Client: The target is an archaeal TaqI-like C-terminal specificity domain-containing protein, with this sequence: MITKEQGKEEIKKLVETPAILMKKVCFTPTATILTNNDYVPVNTVYVIHSKKNVPLEYLLAILNSKLIGFYTRRKYGATAMRGGFIELRTFEIEKIPIKIDQKLLPQITKNSSHLLSLNKRLNEIKDKQTDEKARLEKEIQKTDDEIDQEVYKIYGITKEEQKIIEESLK

The starting minibinder is: QPDTYIVPLMVINLDDDDDDDESFDAILEENPELLDLLDFDWDDYLDADDDSPVGEVYRRIFRRFRRIMRRYRRALRRRRQ

Backbone model:
């Protein structure tokens, strides 16, 4: 869930769900799925749809991946704002080639849905230091890593390239 | 028979009350001659001095993405014929 900026009144519009919300300003592409109709700040997020009947969780997995993060950092990072953040424009996001791989689609969709559930649970626990929080963080990392491996496979990224991509994003 | 295909994204800017802005792909469908200009390797030129492994990997990924989008746009052009 995207949180509102504290202490600032924002113009909001109703967004019909399900929809992907993506931050306009980010370090790497940062998106989530809105599942219940809600008012969304117009100045901080884009709404993303696919023209095909593709699960939004699949799309989300690609958009949030390390591969797409690396690509966008390199392509747009030269004009980064203060603190290294970039501002993505609609046509820049539309240029991201979304490749559908029917063999991988079920597992990526399942892993993406699982990751959403884990992040929701982690957010509900807030800042308490518990054994559950530690277990959730480990499972989130594992699931996120699995998704990135699946995305690399979709786009034919070699192990050598994966290592370089991941080191660059540390 | 690979079960792979490309889908376009529709990105909506809620802060824009005028949604008549033409998408990049729509402009290309109406002006197919622009595909030749877009195939120019400006990104390779702009990043040519980065000999590091990071620069090389970026250029490989960029070329792969460009190849993917070229195939998608060619498929769109053929459907209009």
């Amino acid at each position: 869930m995207i949180t509102k900026e504290q202490g600032k009144e924002e113009i909001k519009k109703l967004v019909e769900t399900p929809a992907i919300l993506m931050k306009k300003v980010c370090f790497t592409p940062t998106a989530t799925i809105l599942t219940n109709n809600d008012y969304v700040p117009v100045n901080t997020v884009y709404v993303i749809h696919s023209k095909k009947n593709v699960p939004l969780e699949y799309l989300l997995a690609i958009l949030n991946s390390k591969l797409i993060g690396f690509y966008t950092r390199r392509k747009y990072g030269a004009t980064a704002m203060r603190g290294g953040f970039i501002e993505l424009r609609t046509f820049e996001i539309e240029k991201i080639p979304i490749k559908i791989d029917q063999k991988l689609l079920p597992q990526i969709t399942k892993n993406s849905s699982h990751l959403l559930s884990l992040n929701k649970r982690l957010n509900e626990i807030k800042d308490k230091q518990t054994d559950e929080k530690a277990r959730l963080e480990k499972e989130i990392q594992k699931t996120d890593d699995e998704i990135d491996q699946e995305v690399y496979k979709i786009y034919g990224i070699t192990k050598e390239e994966q290592k370089i991509i991941e080191e660059s994003l540390k | 028979q690979p079960d792979t295909y490309i889908v376009p994204l529709m990105v909506i800017n809620l802060d824009d009350d005028d949604d008549d802005d033409e998408s990049f792909d729509a402009i290309l469908e109406e002006n197919p001659e622009l595909l030749d200009l877009l195939d120019f390797d400006w990104d390779d030129y702009l990043d040519a001095d980065d000999d590091s492994p990071v620069g090389e990997v970026y250029r490989r990924i960029f070329r792969r993405f460009r190849r993917i989008m070229r195939r998608y746009r060619r498929a769109l052009r053929r459907r209009r014929q």

Consultant: All the structures and binding outcomes we discuss are computed, and none is measured.

Client: What happens with Ile6Gln, in the binder's first strand?

Consultant: The change is predicted to be damaging. Ile6 rests against the target's Lys99, whose long hydrocarbon stem can suit a nonpolar neighbor. The glutamine design cannot be placed reliably on the target, so its contacts are unknown and the cause is uncertain. The starting sequence remains the working design.

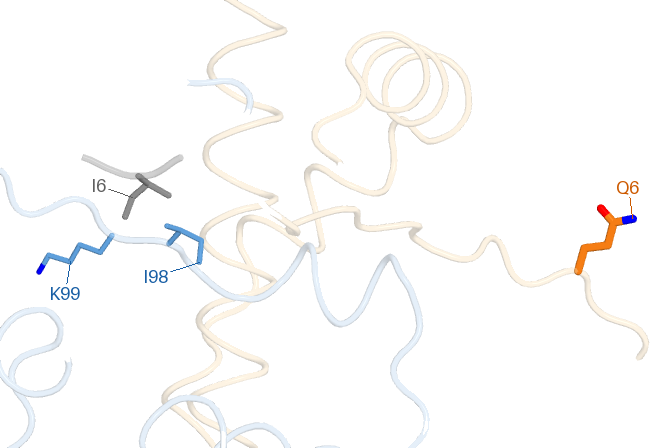
Ile6Gln laid onto the earlier pose near target Ile98 and Lys99, with the old side chain gray, the new one orange and target residues blue. Here and below, any dashes link polar atoms that lie close in one sampled model; the text follows the consensus of the predictions, so the two can differ.

Client: And Phe24Gln, in the first helix?

Consultant: It is predicted to be tolerated, with no real gain or loss. Phe24 lies against the target's Lys95, while glutamine finds no lasting partner. That suggests the ring contributes little. The change is not kept.

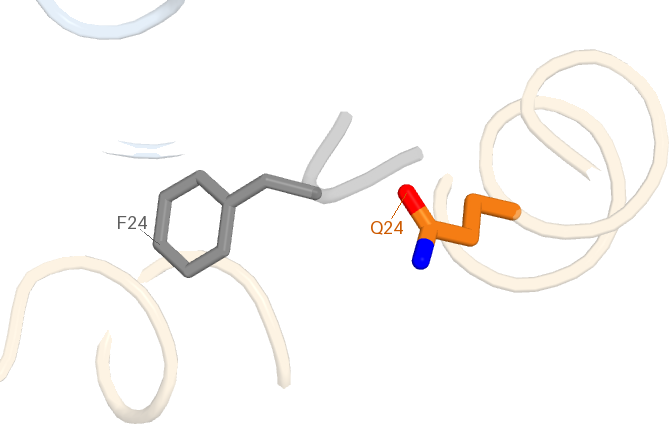
Phe24Gln, with the old binder laid onto the new pose and no target residue near enough to draw.

Client: How does Ile12Tyr fare in the second strand?

Consultant: Predicted binding is stronger, and this becomes the working design. Both residues touch the target's Val47 and pair with it through backbone hydrogen bonding. The longer, aromatic tyrosine also reaches target His49, although that contact need not be the cause of the gain. Elsewhere, binder Tyr5 loses its hydrogen bond to target Gln102.

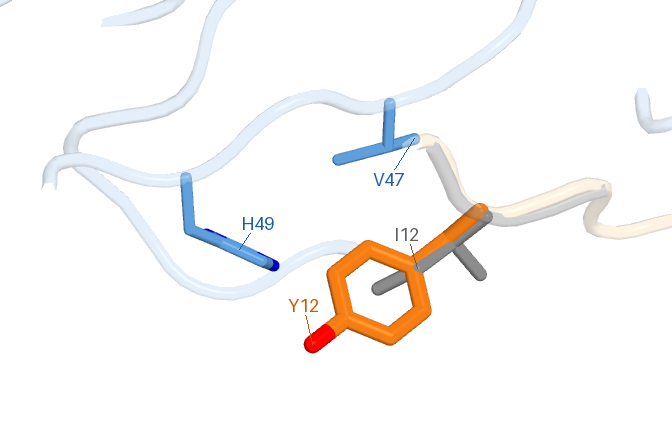
Ile12Tyr beside target Val47 and His49.

Client: What about Tyr5Glu in the first strand, together with Ile68Val in the third helix?

Consultant: The pair scores far below the working design and is dropped. Glu5 keeps the backbone pairing with target Ile100 and forms a salt bridge with Lys52, but gives up the ring's contacts with Ile100 and Gln102. Binder Val68 still touches target Pro97 but no longer reaches Tyr155. Binder Asp3 also loses its backbone bond to target Gln102. Both changes remove nonpolar surface, so either or both could be responsible.

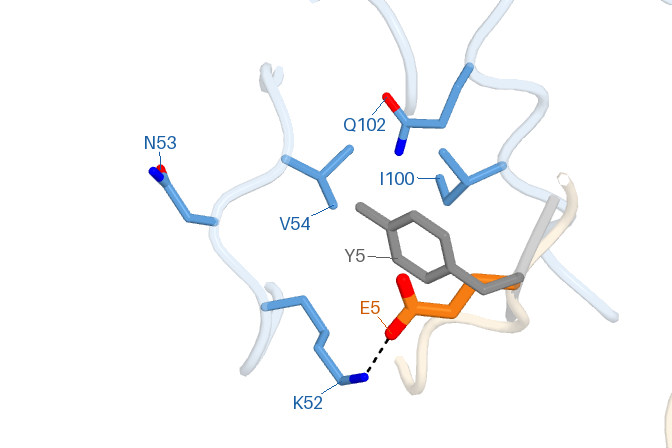
Tyr5Glu among target Lys52, Asn53, Val54, Ile100 and Gln102.

Client: Staying in the first strand, what does Val7Asp do?

Consultant: It makes a poorer predicted binder, so valine stays. Val7 sits against the target's Ile98 and Ile100 and pairs with the Ile98 backbone. Aspartate keeps those contacts and adds hydrogen bonds to target Ser50 and the Lys51 backbone. These probably fail to repay the cost of putting a charge against isoleucines. Further along, binder Val11 and Leu14 lose their backbone hydrogen bonds to target Glu94 and Lys13, respectively.

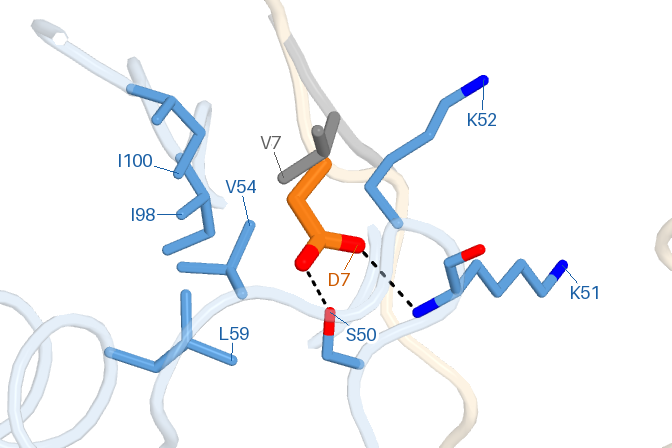
Val7Asp near target Ser50, Lys51, Lys52, Ile98 and Ile100.

Client: How about Val57Ile, in the third helix?

Consultant: The predicted effect is negative, and the change is set aside. Val57 fits among the target's Phe70, Glu161, Ile164 and Ile165. Isoleucine keeps the others but loses Ile165, despite being larger. The likely explanation is a snug site where an extra carbon disturbs the fit.

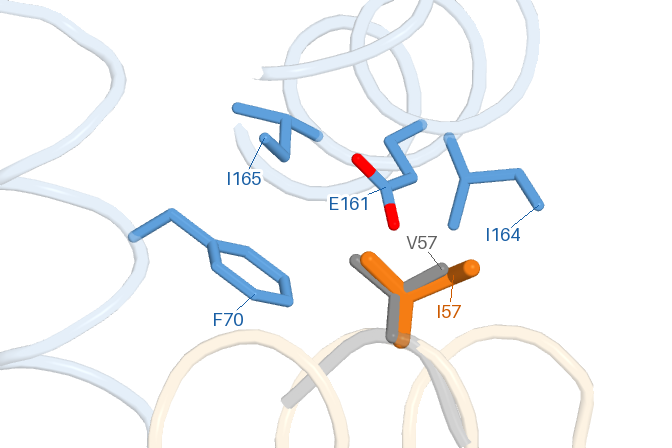
Val57Ile among target Phe70, Glu161, Ile164 and Ile165.

Client: And Ile68Leu, further along that helix?

Consultant: That is predicted to be advantageous, and it joins Tyr12 in the working design. Leucine retains isoleucine's contacts with target Pro97 and Tyr155 and also reaches Lys99. The two side chains are the same size, but leucine branches further from the backbone and generally suits a helix better. That shape may explain the gain.

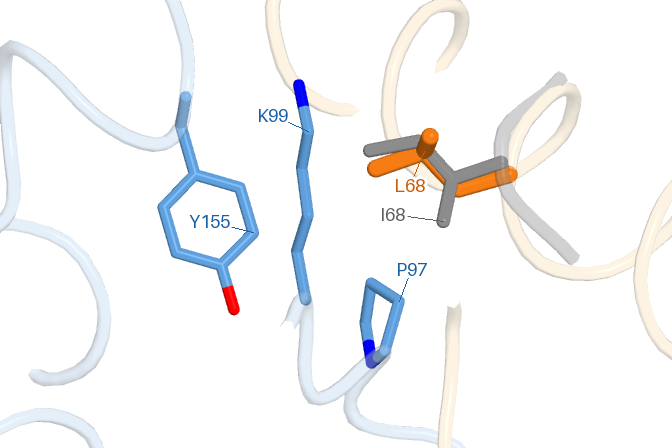
Ile68Leu against target Pro97, Lys99 and Tyr155.

Client: What comes of Leu9Val, between the strands, combined with Glu29Ser in the first helix?

Consultant: Predicted binding is weaker, so neither is kept. Leu9 reaches into a hydrophobic cluster of the target's Ile48, Leu59, Ile93 and Ile98, while the shorter valine meets only Ile48 and Ile98. Glu29 just grazes target Lys51, and serine has no consistent partner. An underfilled cluster is the more plausible cause, but the paired changes leave that unproven.

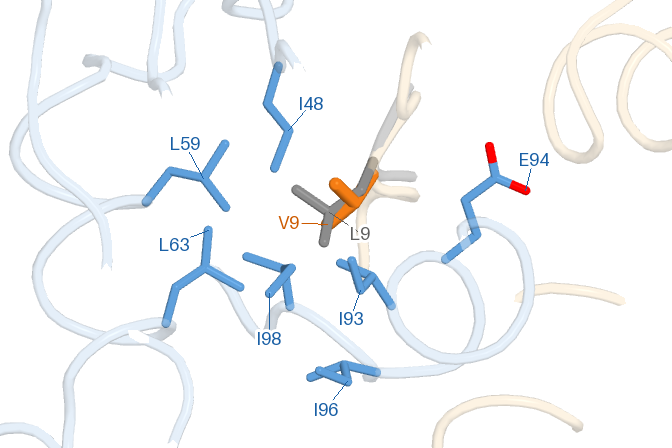
Leu9Val in the target pocket that includes Ile48, Leu59, Ile93 and Ile98.

Client: What does Leu14Pro do, in the loop after the second strand?

Consultant: It scores about level with the working design, which keeps leucine. Proline preserves the backbone hydrogen bond to target Lys13 and the contacts with Val42 and Val47, but loses Val15. This loop position seems able to accept a compact, rigid ring.

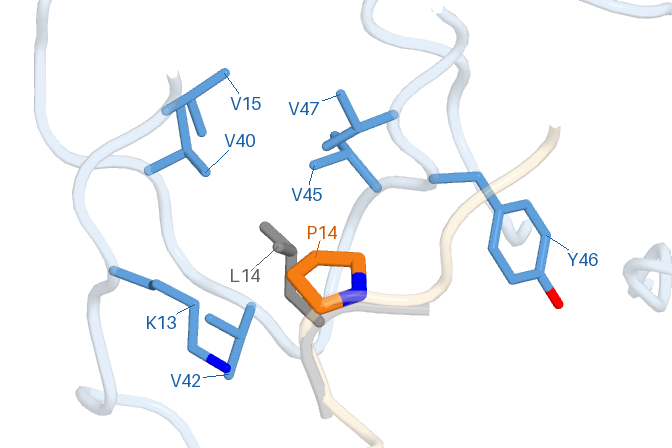
Leu14Pro near target Lys13, Val15, Val42 and Val47.

Client: And its neighbor, with Asp15Asn?

Consultant: The predicted effect is neutral, so the change is not adopted. Both side chains touch the target's Val42, and asparagine adds a hydrogen bond to Asn43, while binder Tyr12 slips away from target His49. The negative charge appears unnecessary here, and the new bond brings no net benefit.

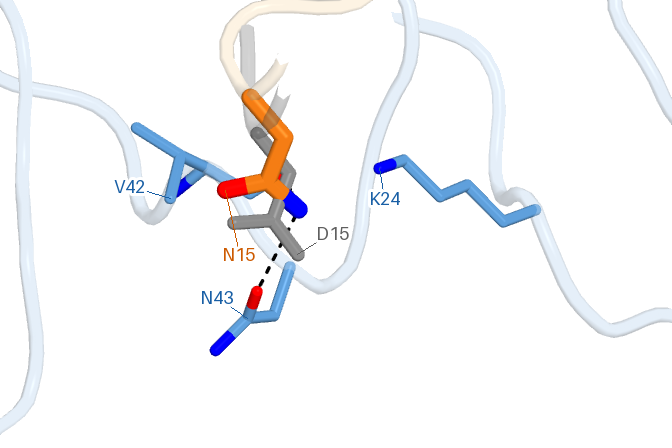
Asp15Asn near target Lys24, Val42 and Asn43.

Client: How does Asp43Glu do, in a loop between the helices?

Consultant: Predicted binding is essentially unchanged, and aspartate stays. Asp43 forms a salt bridge with target Lys75, whereas the longer glutamate holds no stable contact. Meanwhile, binder Asp47 gains a salt bridge with target Arg74. This acidic loop may have interchangeable ways of meeting the target's positive charges.

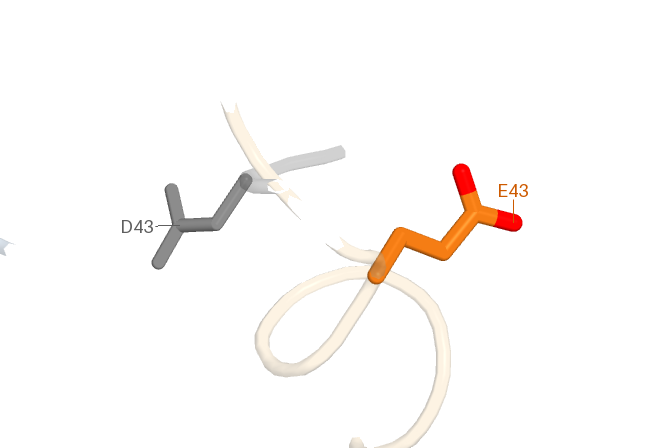
Asp43Glu, with the old binder laid onto the new pose and no target residue within drawing range.

Client: Returning to the second strand, what about Tyr12Asn?

Consultant: It is predicted to be tolerated, with little difference either way, and Tyr12 is retained. Asparagine keeps the backbone pairing and side-chain contact with target Val47 but loses His49. Binder Met10 also loses its backbone bond to that histidine. Since a small polar residue does about as well, reaching His49 is unlikely to explain tyrosine's advantage over isoleucine. The contacts leave that gain unexplained.

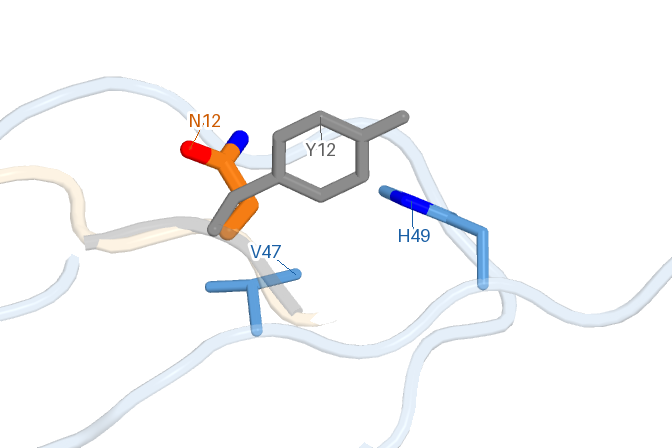
Tyr12Asn beside target Val47 and His49.

Client: What happens with Asp3Leu, near the binder's N-terminus?

Consultant: This design is a much poorer predicted binder and is discarded. Asp3 makes a backbone hydrogen bond with target Gln102. With leucine the pose shifts, and Leu3 lies against target Lys13, Val42 and Val47. Binder Thr4 leaves Lys99 and Asp101 to pair with Val47, and binder Tyr5 loses its backbone pairing with Ile100. A more hydrophobic tip may draw the first strand to the site normally used by the second.

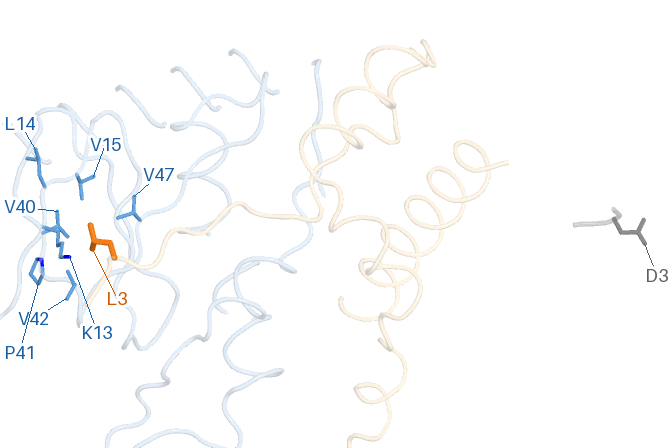
Asp3Leu, with the old binder laid onto the new pose, near target Lys13, Val42 and Val47.

Client: And Tyr58Ile, in the third helix?

Consultant: It scores below the working design, so tyrosine stays. Tyr58 spreads across the target's Phe70, Tyr71, Arg74 and Lys75, aromatic and positively charged neighbors that suit its ring. Isoleucine picks up Ile164 but loses Tyr71 and Lys75, and binder Val54 comes away from target Phe70, Arg74 and Ser168. The broad ring probably helps seat this end of the helix.

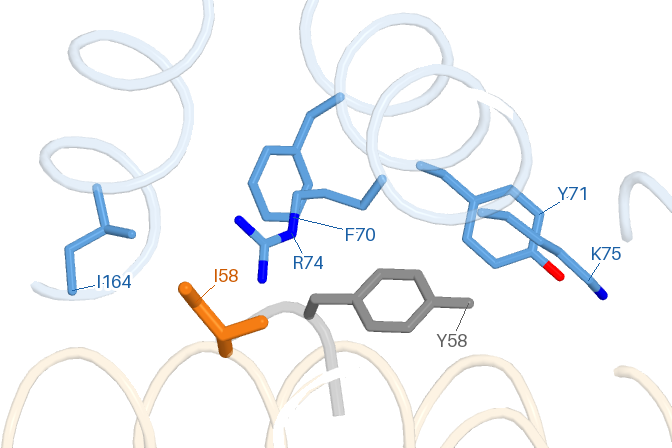
Tyr58Ile among target Phe70, Tyr71, Arg74, Lys75 and Ile164.

Client: What about the binder's Val54Gln, a turn earlier?

Consultant: The change is predicted to be tolerated, without any gain, and is not carried forward. Valine touches target Phe70, Arg74, Ile164 and Ser168, while glutamine keeps only Ile164. The contacts alone do not explain why that costs so little, though a position near the start of the helix may be forgiving.

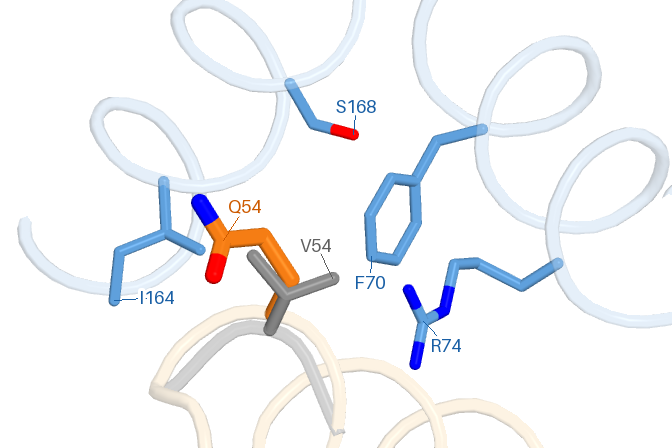
Val54Gln near target Phe70, Arg74, Ile164 and Ser168.

Client: How does Leu68Met compare?

Consultant: Predicted binding is about the same, and leucine remains. Methionine touches target Pro97 and Tyr155 but not Lys99, so the lysine contact seems dispensable. Like leucine, and unlike isoleucine, methionine has no branch next to the backbone and sits readily in a helix. That shared shape may be what this position prefers.

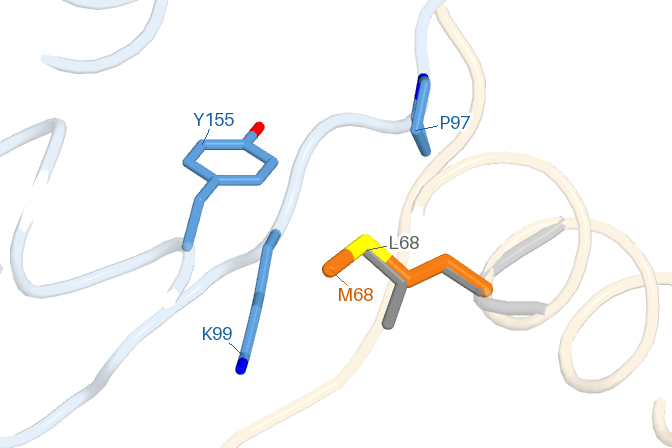
Leu68Met near target Pro97, Lys99 and Tyr155.

Client: What about Phe24Gln together with Asp25Asn, in the first helix?

Consultant: The predicted effect is positive, and both changes enter the working design. Phe24 and Asp25 only brush the target's Glu94. Now the backbones of Gln24 and Asn25 hydrogen-bond to it, and Asn25 also rests against it and bonds to its backbone. Removing a negative charge beside a glutamate plausibly allows this closer approach. Phe24Gln alone was neutral, which hints at Asn25, but that was in an earlier design, and the two may act together.

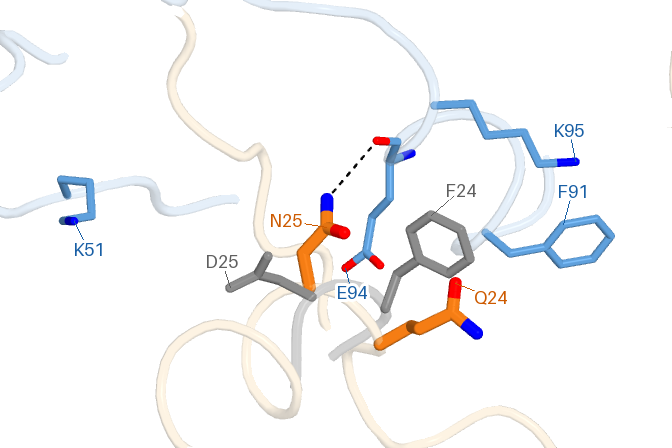
Phe24Gln and Asp25Asn near target Lys51, Phe91, Glu94 and Lys95.

Client: Which design is best overall?

Consultant: This last one, carrying Ile12Tyr, Phe24Gln, Asp25Asn and Ile68Leu. Its predicted binding is far stronger than that of the starting design, and its interface is modelled with confidence. Its sequence is: QPDTYIVPLMVYNLDDDDDDDESQNAILEENPELLDLLDFDWDDYLDADDDSPVGEVYRRIFRRFRRLMRRYRRALRRRRQ

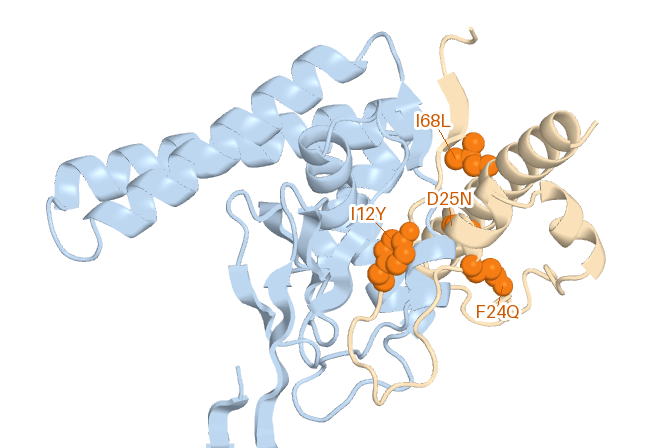
The final complex, with the target pale blue, the binder pale orange and side chains that differ from the start as orange spheres.

Client: So what does this target want from a binder?

Consultant: The predictions favor two strands that pair with the target's backbone, one along Ile98 and Ile100 and the other along Val47 and His49. They favor nonpolar binder side chains at positions 6 and 7, and probably a ring at 5 and leucine's reach at 9, although those last two were changed only in pairs. At position 12, tyrosine does better than isoleucine, and asparagine roughly matches tyrosine.

The binder's third helix covers the target surface around Phe70, Tyr71, Pro97 and Ile165. There the predictions favor a small valine at 57, an aromatic ring at 58, and leucine or methionine at 68. Binder Ile61 and Phe65 also lie on that surface but are untested. Facing target Glu94, the neutral polar pair Gln24 and Asn25 is preferred, while binder positions 14, 15, 43 and 54 accept the substitutions tried.

The predictions argue against leucine at binder position 3, a charge at 7, extra bulk at 57 and loss of the ring at 58. They give little reason to trade a good hydrophobic fit for an added hydrogen bond or salt bridge.